# Changing a minibinder against a Roseateles universal stress protein

The target is a universal stress protein from Roseateles.

Target sequence: MCEAILVPIDGSRSSDAGLACALRLAGAMKARLVLLNVIDVEPLFLQTAGDFQEHRQSLRDYGQELLAKAALEAQRQGVQVSFFMHETVESNAASIIVAQAVAQHCGLIVLGTHGRRNPSKLLLGGDAQLVLRDSAVPVLFVRSIPPHEASPRSTR

Starting binder: SISFKFKYPGEKYPYEIRLEGDEFIIYFAGVKNIIPKENVDQAIDYAKMAKIIVKELIEDVKDDPDKKEEYKELKKALKKLENLLEKLKKMQ

A model of the two together, with the target as the first chain:
């Protein structure tokens, strides 16, 4: 029986769809959510040590905002939540996701299929493919549905 | 001492942060967290998360005349969190 669901959050439409799905599942299963924000700091775009620290802080502030809003939404639905932030400079989000699910005893990962990358070219984004390969627990992939395609067709 | 508690009407879980002895006791979104006093940066993270949440709740009710008392209580909670953050940052 699944007691905890890991939900990576990056602010993309796919991760938002994943969160919405995970909230519904957590309610039905009486499971808690574990929210994860991976802060991928790419040093190649930075000129100085001061620029690097300001960039890290900006990404951390944004991640805190994402996590706080997700936690509030979960609480409004009566779902228990914990949250984690993890910084990396190695672009290894998938390994961090898989490790966090193990560390928090999650029985399921709910993952958007495309983070900030274009979904029209691939079935799964790069991180999602690596999570599929490496996860020790079931993975539920959730596609974002463009608003136009998700809405009932209006006759005008 | 260091203590903060807030429960928004209609929500199931309170937010609480307090220092007891050498540990922070934190309730956040229905989960209890115990953080050693020397790891104050983690307690600051929880206080910042709670502050963001209170600000979102304020935005939800600030223009609703039927929610005037909730608005007042949320503004008090925000002030307490700002004071708590000042105290926690001095402990770093």
């Amino acid at each position: 029986m699944c007691e905890a669901i890991l939900v990576p959050i990056d602010g993309s439409r796919s991760s938002d769809a994943g969160l919405a799905c995970a909230l519904r599942l957590a309610g039905a299963m009486k499971a808690r959510l574990v929210l994860l924000n991976v802060i991928d700091v790419e040093p190649l775009f930075l000129q100085t040590a001061g620029d690097f620290q300001e960039h890290r802080q900006s990404l951390r502030d944004y991640g805190q905002e994402l996590l706080a809003k997700a936690a509030l939404e979960a609480q409004r639905q009566g779902v228990q939540v914990s949250f984690f932030m993890h910084e990396t400079v190695e672009s290894n989000a998938a390994s961090i996701i898989v490790a966090q699910a193990v560390a928090q005893h999650c029985g399921l990962i709910v993952l958007g299929t495309h983070g900030r990358r274009n979904p029209s070219k691939l079935l799964l984004g790069g991180d999602a493919q690596l999570v599929l390969r490496d996860s020790a627990v079931p993975v539920l992939f959730v596609r974002s549905i463009p608003p136009h395609e998700a809405s009932p067709r209006s006759t005008r | 001492s260091i203590s903060f508690k807030f429960k928004y009407p209609g929500e199931k879980y309170p937010y609480e942060i307090r220092l007891e002895g050498d540990e922070f006791i934190i309730y956040f979104a229905g989960v209890k967290n115990i953080i050693p006093k020397e790891n104050v940066d983690q307690a600051i993270d929880y206080a910042k998360m709670a502050k963001i949440i209170v600000k979102e709740l304020i935005e939800d009710v600030k223009d609703d005349p039927d929610k005037k008392e909730e608005y007042k209580e949320l503004k008090k909670a925000l002030k307490k969190l700002e004071n708590l953050l000042e105290k926690l940052k001095k402990m770093q």

Every structure and binding outcome here is computed, and none has been measured.

## L57->Y

L57, on the binder's first helix, rests against the target's L72. With tyrosine there, predicted binding improves, and this mutant becomes the reference, the design that subsequent changes build on and are compared with.

Y57 keeps the contact. Binder residues E11, I52 and E56 gain contacts with target R76, E65 and L72, respectively, although hydrogen bonds to target Q75 disappear. The benefit may come from snugger packing overall.

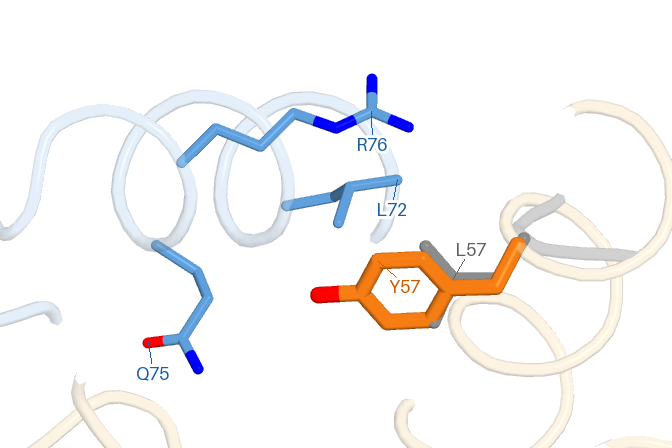
L57->Y beside target L72, Q75 and R76, with the old side chain gray, the new one orange and target residues blue. Each close-up shows one of several predicted models, with close polar atoms joined by dashes; only those that persist from model to model count as bonds in the text.

## F28->W and E56->K

The binder's strand residue F28 touches target A71 and F83. On the helix, its E56 forms a salt bridge with target K69, touches L72 and sits near the like-charged E65. Changing both sends computed binding sharply down.

W28 loses A71 and K56 loses the salt bridge. Either could be responsible, and removing the repulsion with E65 evidently does not compensate.

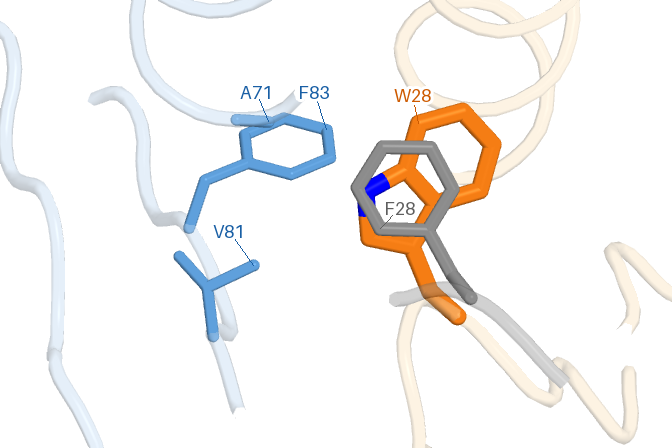
F28->W with target A71, V81 and F83.

## Y46->R and E56->A

This mutant replaces the binder's helix residue Y46, which lies against target F83, along with E56, the partner of target K69. Predicted binding is much weaker.

R46 still reaches F83, but A56 has no salt bridge and only grazes target L72. The bridge is again a suspect, though losing the aromatic ring at 46 may also matter.

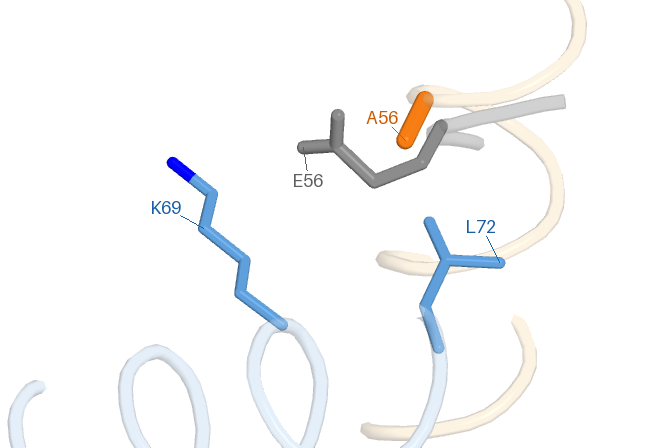
E56->A with target K69 and L72.

## V31->E

V31, on the binder's fourth strand, contacts target Q80 and V81. Glutamate here is predicted to be harmful.

E31 trades both contacts for target S82. In this pose, a charged group may be a poor substitute for valine's nonpolar surface.

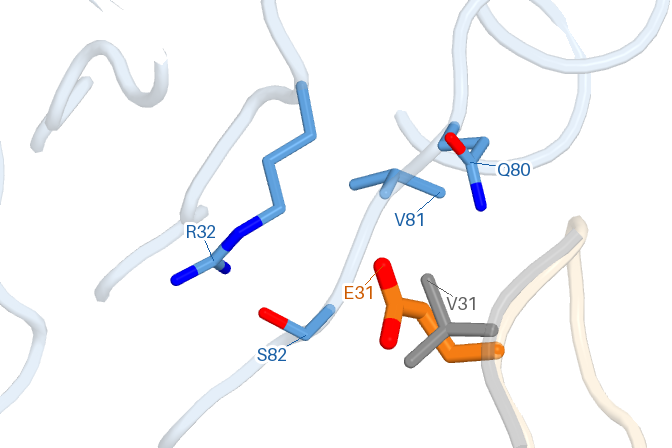
V31->E near target R32, Q80, V81 and S82.

## F28->Y and Y57->H

Two binder rings change: F28, against target A71 and F83, and Y57, against target L72. The modelled interface deteriorates.

Y28 keeps both partners, whereas H57 only brushes target L72 and R76. Looser packing at 57 is a plausible cause, but neither change is tested alone.

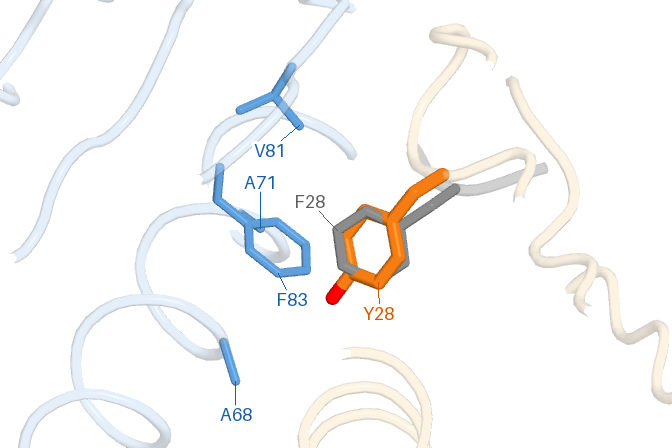
F28->Y with target A68, A71, V81 and F83.

## I2->L

I2, on the binder's first strand, makes no consistent contact with the target. Leucine leaves predicted binding essentially unchanged.

L2 is equally uninvolved, which probably explains the result. The reference keeps isoleucine.

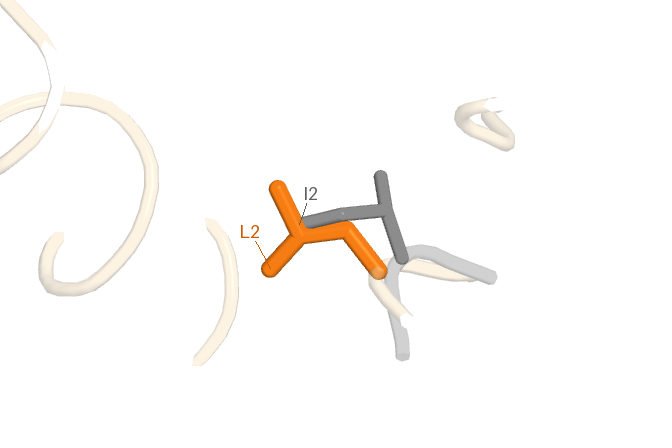
I2->L, with no target residue close enough to show.

## Y57->F

This change removes the hydroxyl from binder Y57, which leans on target L72. Computed binding drops steeply.

F57 touches target L72 and R76, while binder E11 swaps its packing against target Q75 and R76 for a hydrogen bond to Q75. The hydroxyl appears to matter, although the contacts do not explain so large a loss.

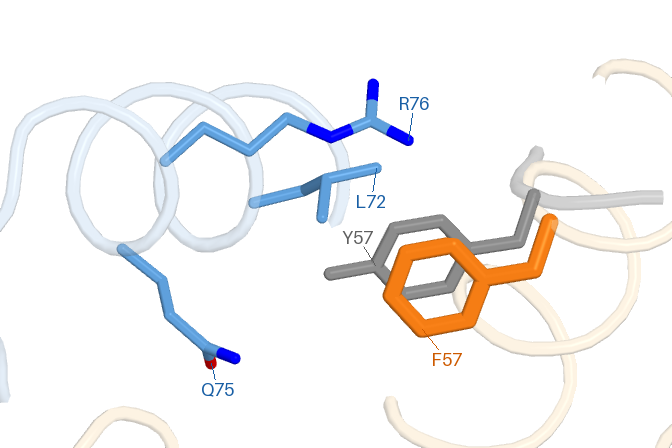
Y57->F beside target L72, Q75 and R76.

## I53->D

The binder's helix residue I53 nestles against target A68 and L72. Aspartate is predicted to be very harmful.

No reliable binding pose emerges. A likely reason is the cost of stripping water from a charge to press it against nonpolar side chains.

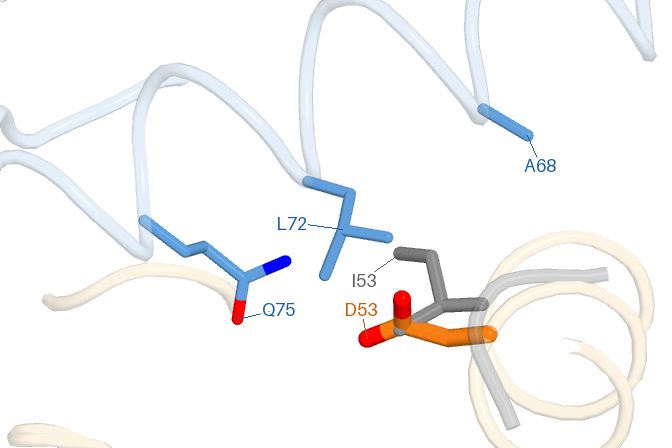
I53->D with target A68, L72 and Q75.

## E11->R

E11, in a binder loop, lies against target Q75 and R76. Reversing its charge reduces predicted binding.

R11 touches the same residues but brings a positive charge close to R76, so repulsion probably contributes.

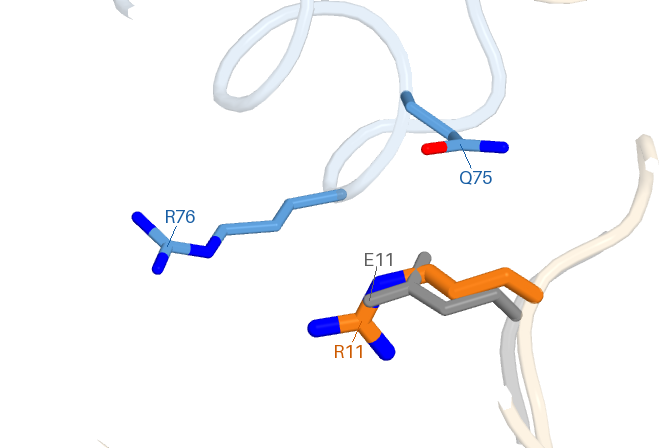
E11->R next to target Q75 and R76.

## Y13->W

The binder's loop residue Y13 touches target Q75, G78 and Q80, and its backbone hydrogen-bonds to Q75. With tryptophan the modelled interface improves, and this mutant becomes the reference.

W13 preserves those contacts and adds target V79, suggesting that the larger ring covers this patch more fully.

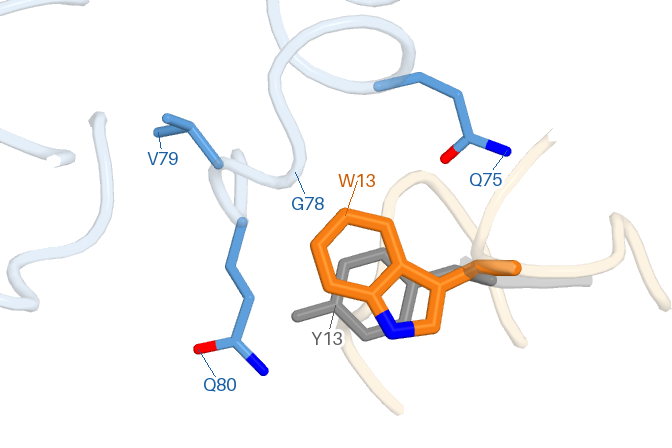
Y13->W with target Q75, G78, V79 and Q80.

## I2->L alongside W13

Binder I2, still without a regular partner on the target, again becomes leucine. The change is predicted to be harmless, with no clear benefit.

As before, L2 stays out of the interface, and it is not carried forward.

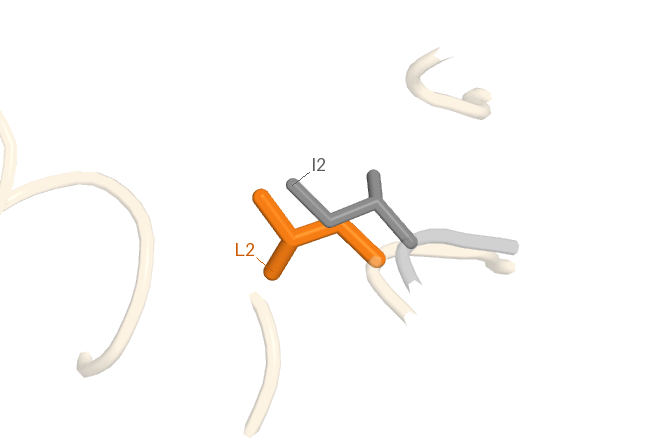
I2->L, with no target residue within drawing range.

## F28->Q and V31->E

In the reference, binder F28 contacts target A71 and F83, and binder V31 contacts target Q80. With both replaced, predicted binding is stronger, and the pair joins the reference.

The binder settles into a different pose. Q28 touches target S82 and hydrogen-bonds to the backbone of F83, while E31 only skims target R32. Binder Y15 and N33 now reach target F83 and F84, respectively, and binder W13 lets go of target Q75.

Glutamine's amide suits exposed backbone groups on a strand. Since V31->E alone was unfavorable in an earlier reference, Q28 may drive the gain, but the two could also depend on each other.

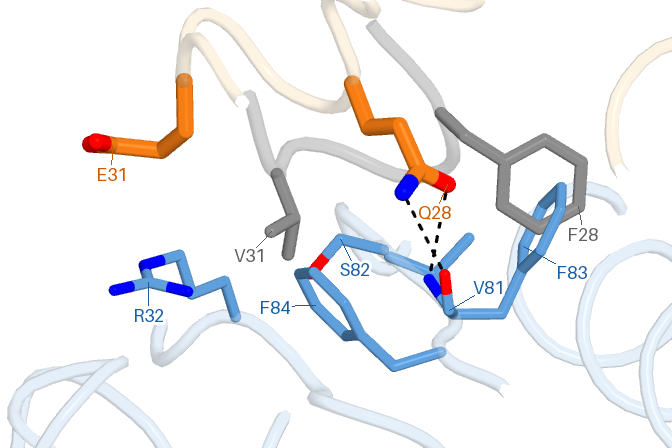
F28->Q and V31->E near target R32, V81, S82, F83 and F84, with the old binder overlaid on the new pose.

## Y15->V

Y15, on the binder's second strand, now rests on target F83. Computed binding holds about level with valine.

V15 has no lasting contact, but new hydrogen bonds, from binder A29 to target Q80 and from binder Y46 to the target's F83 backbone, may compensate. The reference retains Y15.

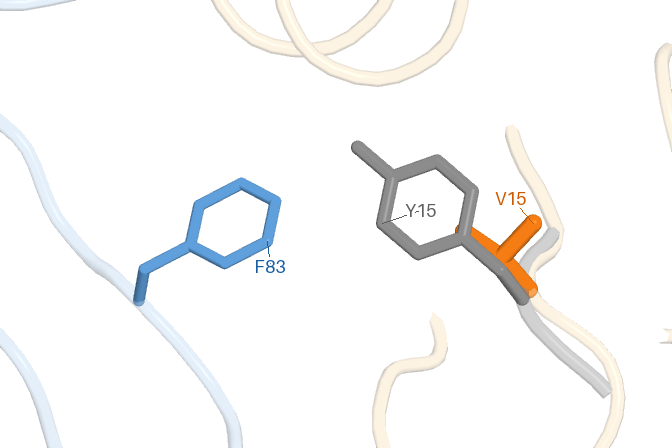
Y15->V beside target F83.

## M49->S

M49 extends from the binder's helix to target Q64, L67 and F83. Shortening it to serine greatly reduces predicted binding.

S49 reaches only F83, the binder moves, and its Q28 loses the hydrogen bond to the target backbone. Serine is probably too small and polar to fill this space.

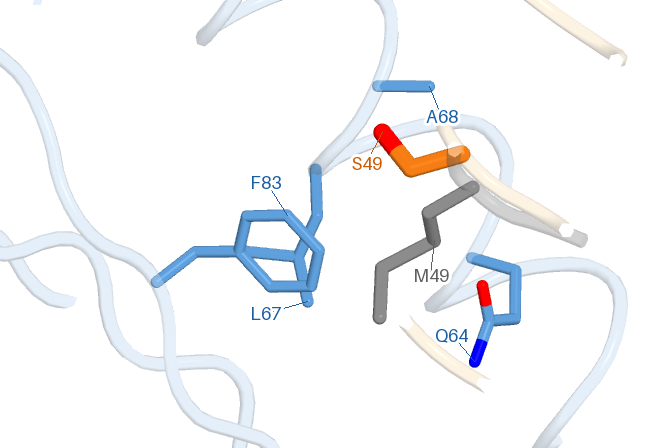
M49->S with target Q64, L67, A68 and F83.

## M49->Y

The same binder methionine, against target Q64, L67 and F83, now becomes tyrosine. The modelled interface deteriorates badly.

Y49 keeps those partners and adds target A68, yet the pose changes and binder Q28 again loses its hydrogen bond. Together with serine, this suggests that the site needs methionine's particular size and flexibility.

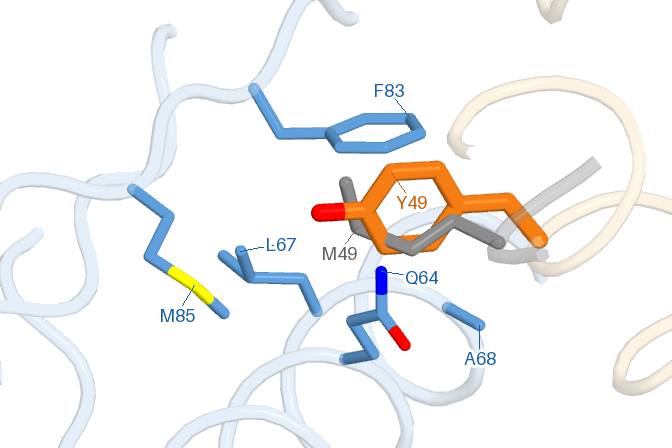
M49->Y among target Q64, L67, A68, F83 and M85.

## D41->T

D41, on the binder's first helix, makes only glancing contact with target R56 and R60. Threonine makes little difference to predicted binding.

T41 sits against R60, perhaps trading weak charge attraction for a little packing. D41 stays in the reference.

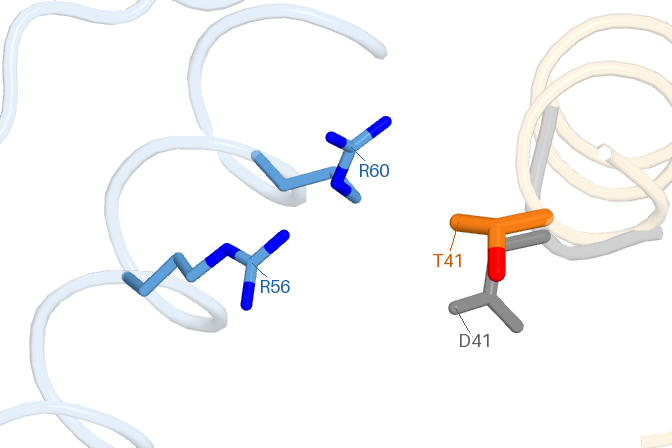
D41->T near target R56 and R60.

## Y8->F and Q28->F

The binder's loop residue Y8 just reaches target Q75, while its Q28 touches target S82 and bonds to the F83 backbone. With phenylalanine at both positions, computed binding falls a long way.

F8 makes no persistent contact, F28 returns to target A71, and the binder shifts, losing contacts with target F83 and F84. This fits an important role for glutamine's hydrogen bond, though Y8->F may share the blame.

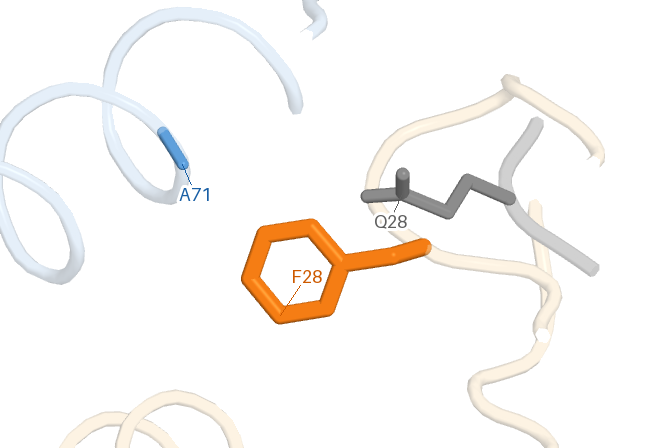
Q28->F beside target A71, with the old binder overlaid on the new pose.

## What this target wants from a binder

The best design carries L57->Y, Y13->W, F28->Q and V31->E. Its interface is confidently modelled, and its predicted binding is far stronger than the starting binder's.

Final binder: SISFKFKYPGEKWPYEIRLEGDEFIIYQAGEKNIIPKENVDQAIDYAKMAKIIVKEYIEDVKDDPDKKEEYKELKKALKKLENLLEKLKKMQ

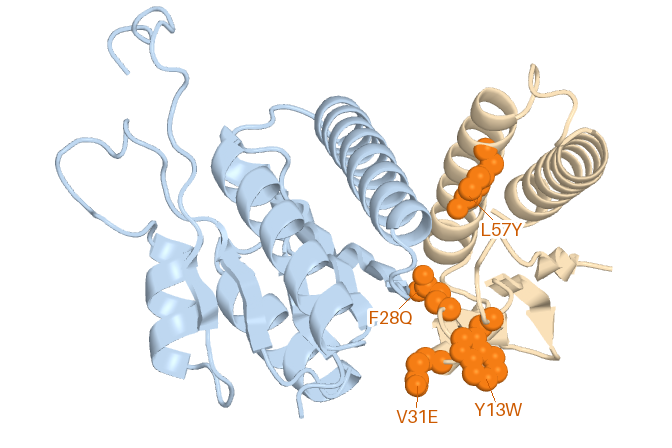
The final complex, with the target pale blue, the binder pale orange and side chains that differ from the start as orange spheres.

The predictions favor a nonpolar core, with binder M49, I52 and I53 covering the target patch around L67, A68 and F83, and binder Y46 also against F83. Binder position 57 does best with tyrosine, which in the final model touches target L72 and hydrogen-bonds to Q75. Around this core, the binder's acidic D45, E56 and D60 pair with target R60, K69 and R76, respectively.

Along the target's strand, the models prefer binder Q28, accompanied by E31, bonding to the F83 backbone. Binder W13 helps in the earlier pose, though its role in the final one is unclear. Binder positions 2, 15 and 41 tolerate the changes tried.

The predictions argue against a tiny side chain or a bulky ring at binder position 49, a negative charge at 53, a positive charge at 11, and removing the hydroxyl at 57. They also favor keeping the binder's E56 salt bridge, although that evidence comes only from paired changes.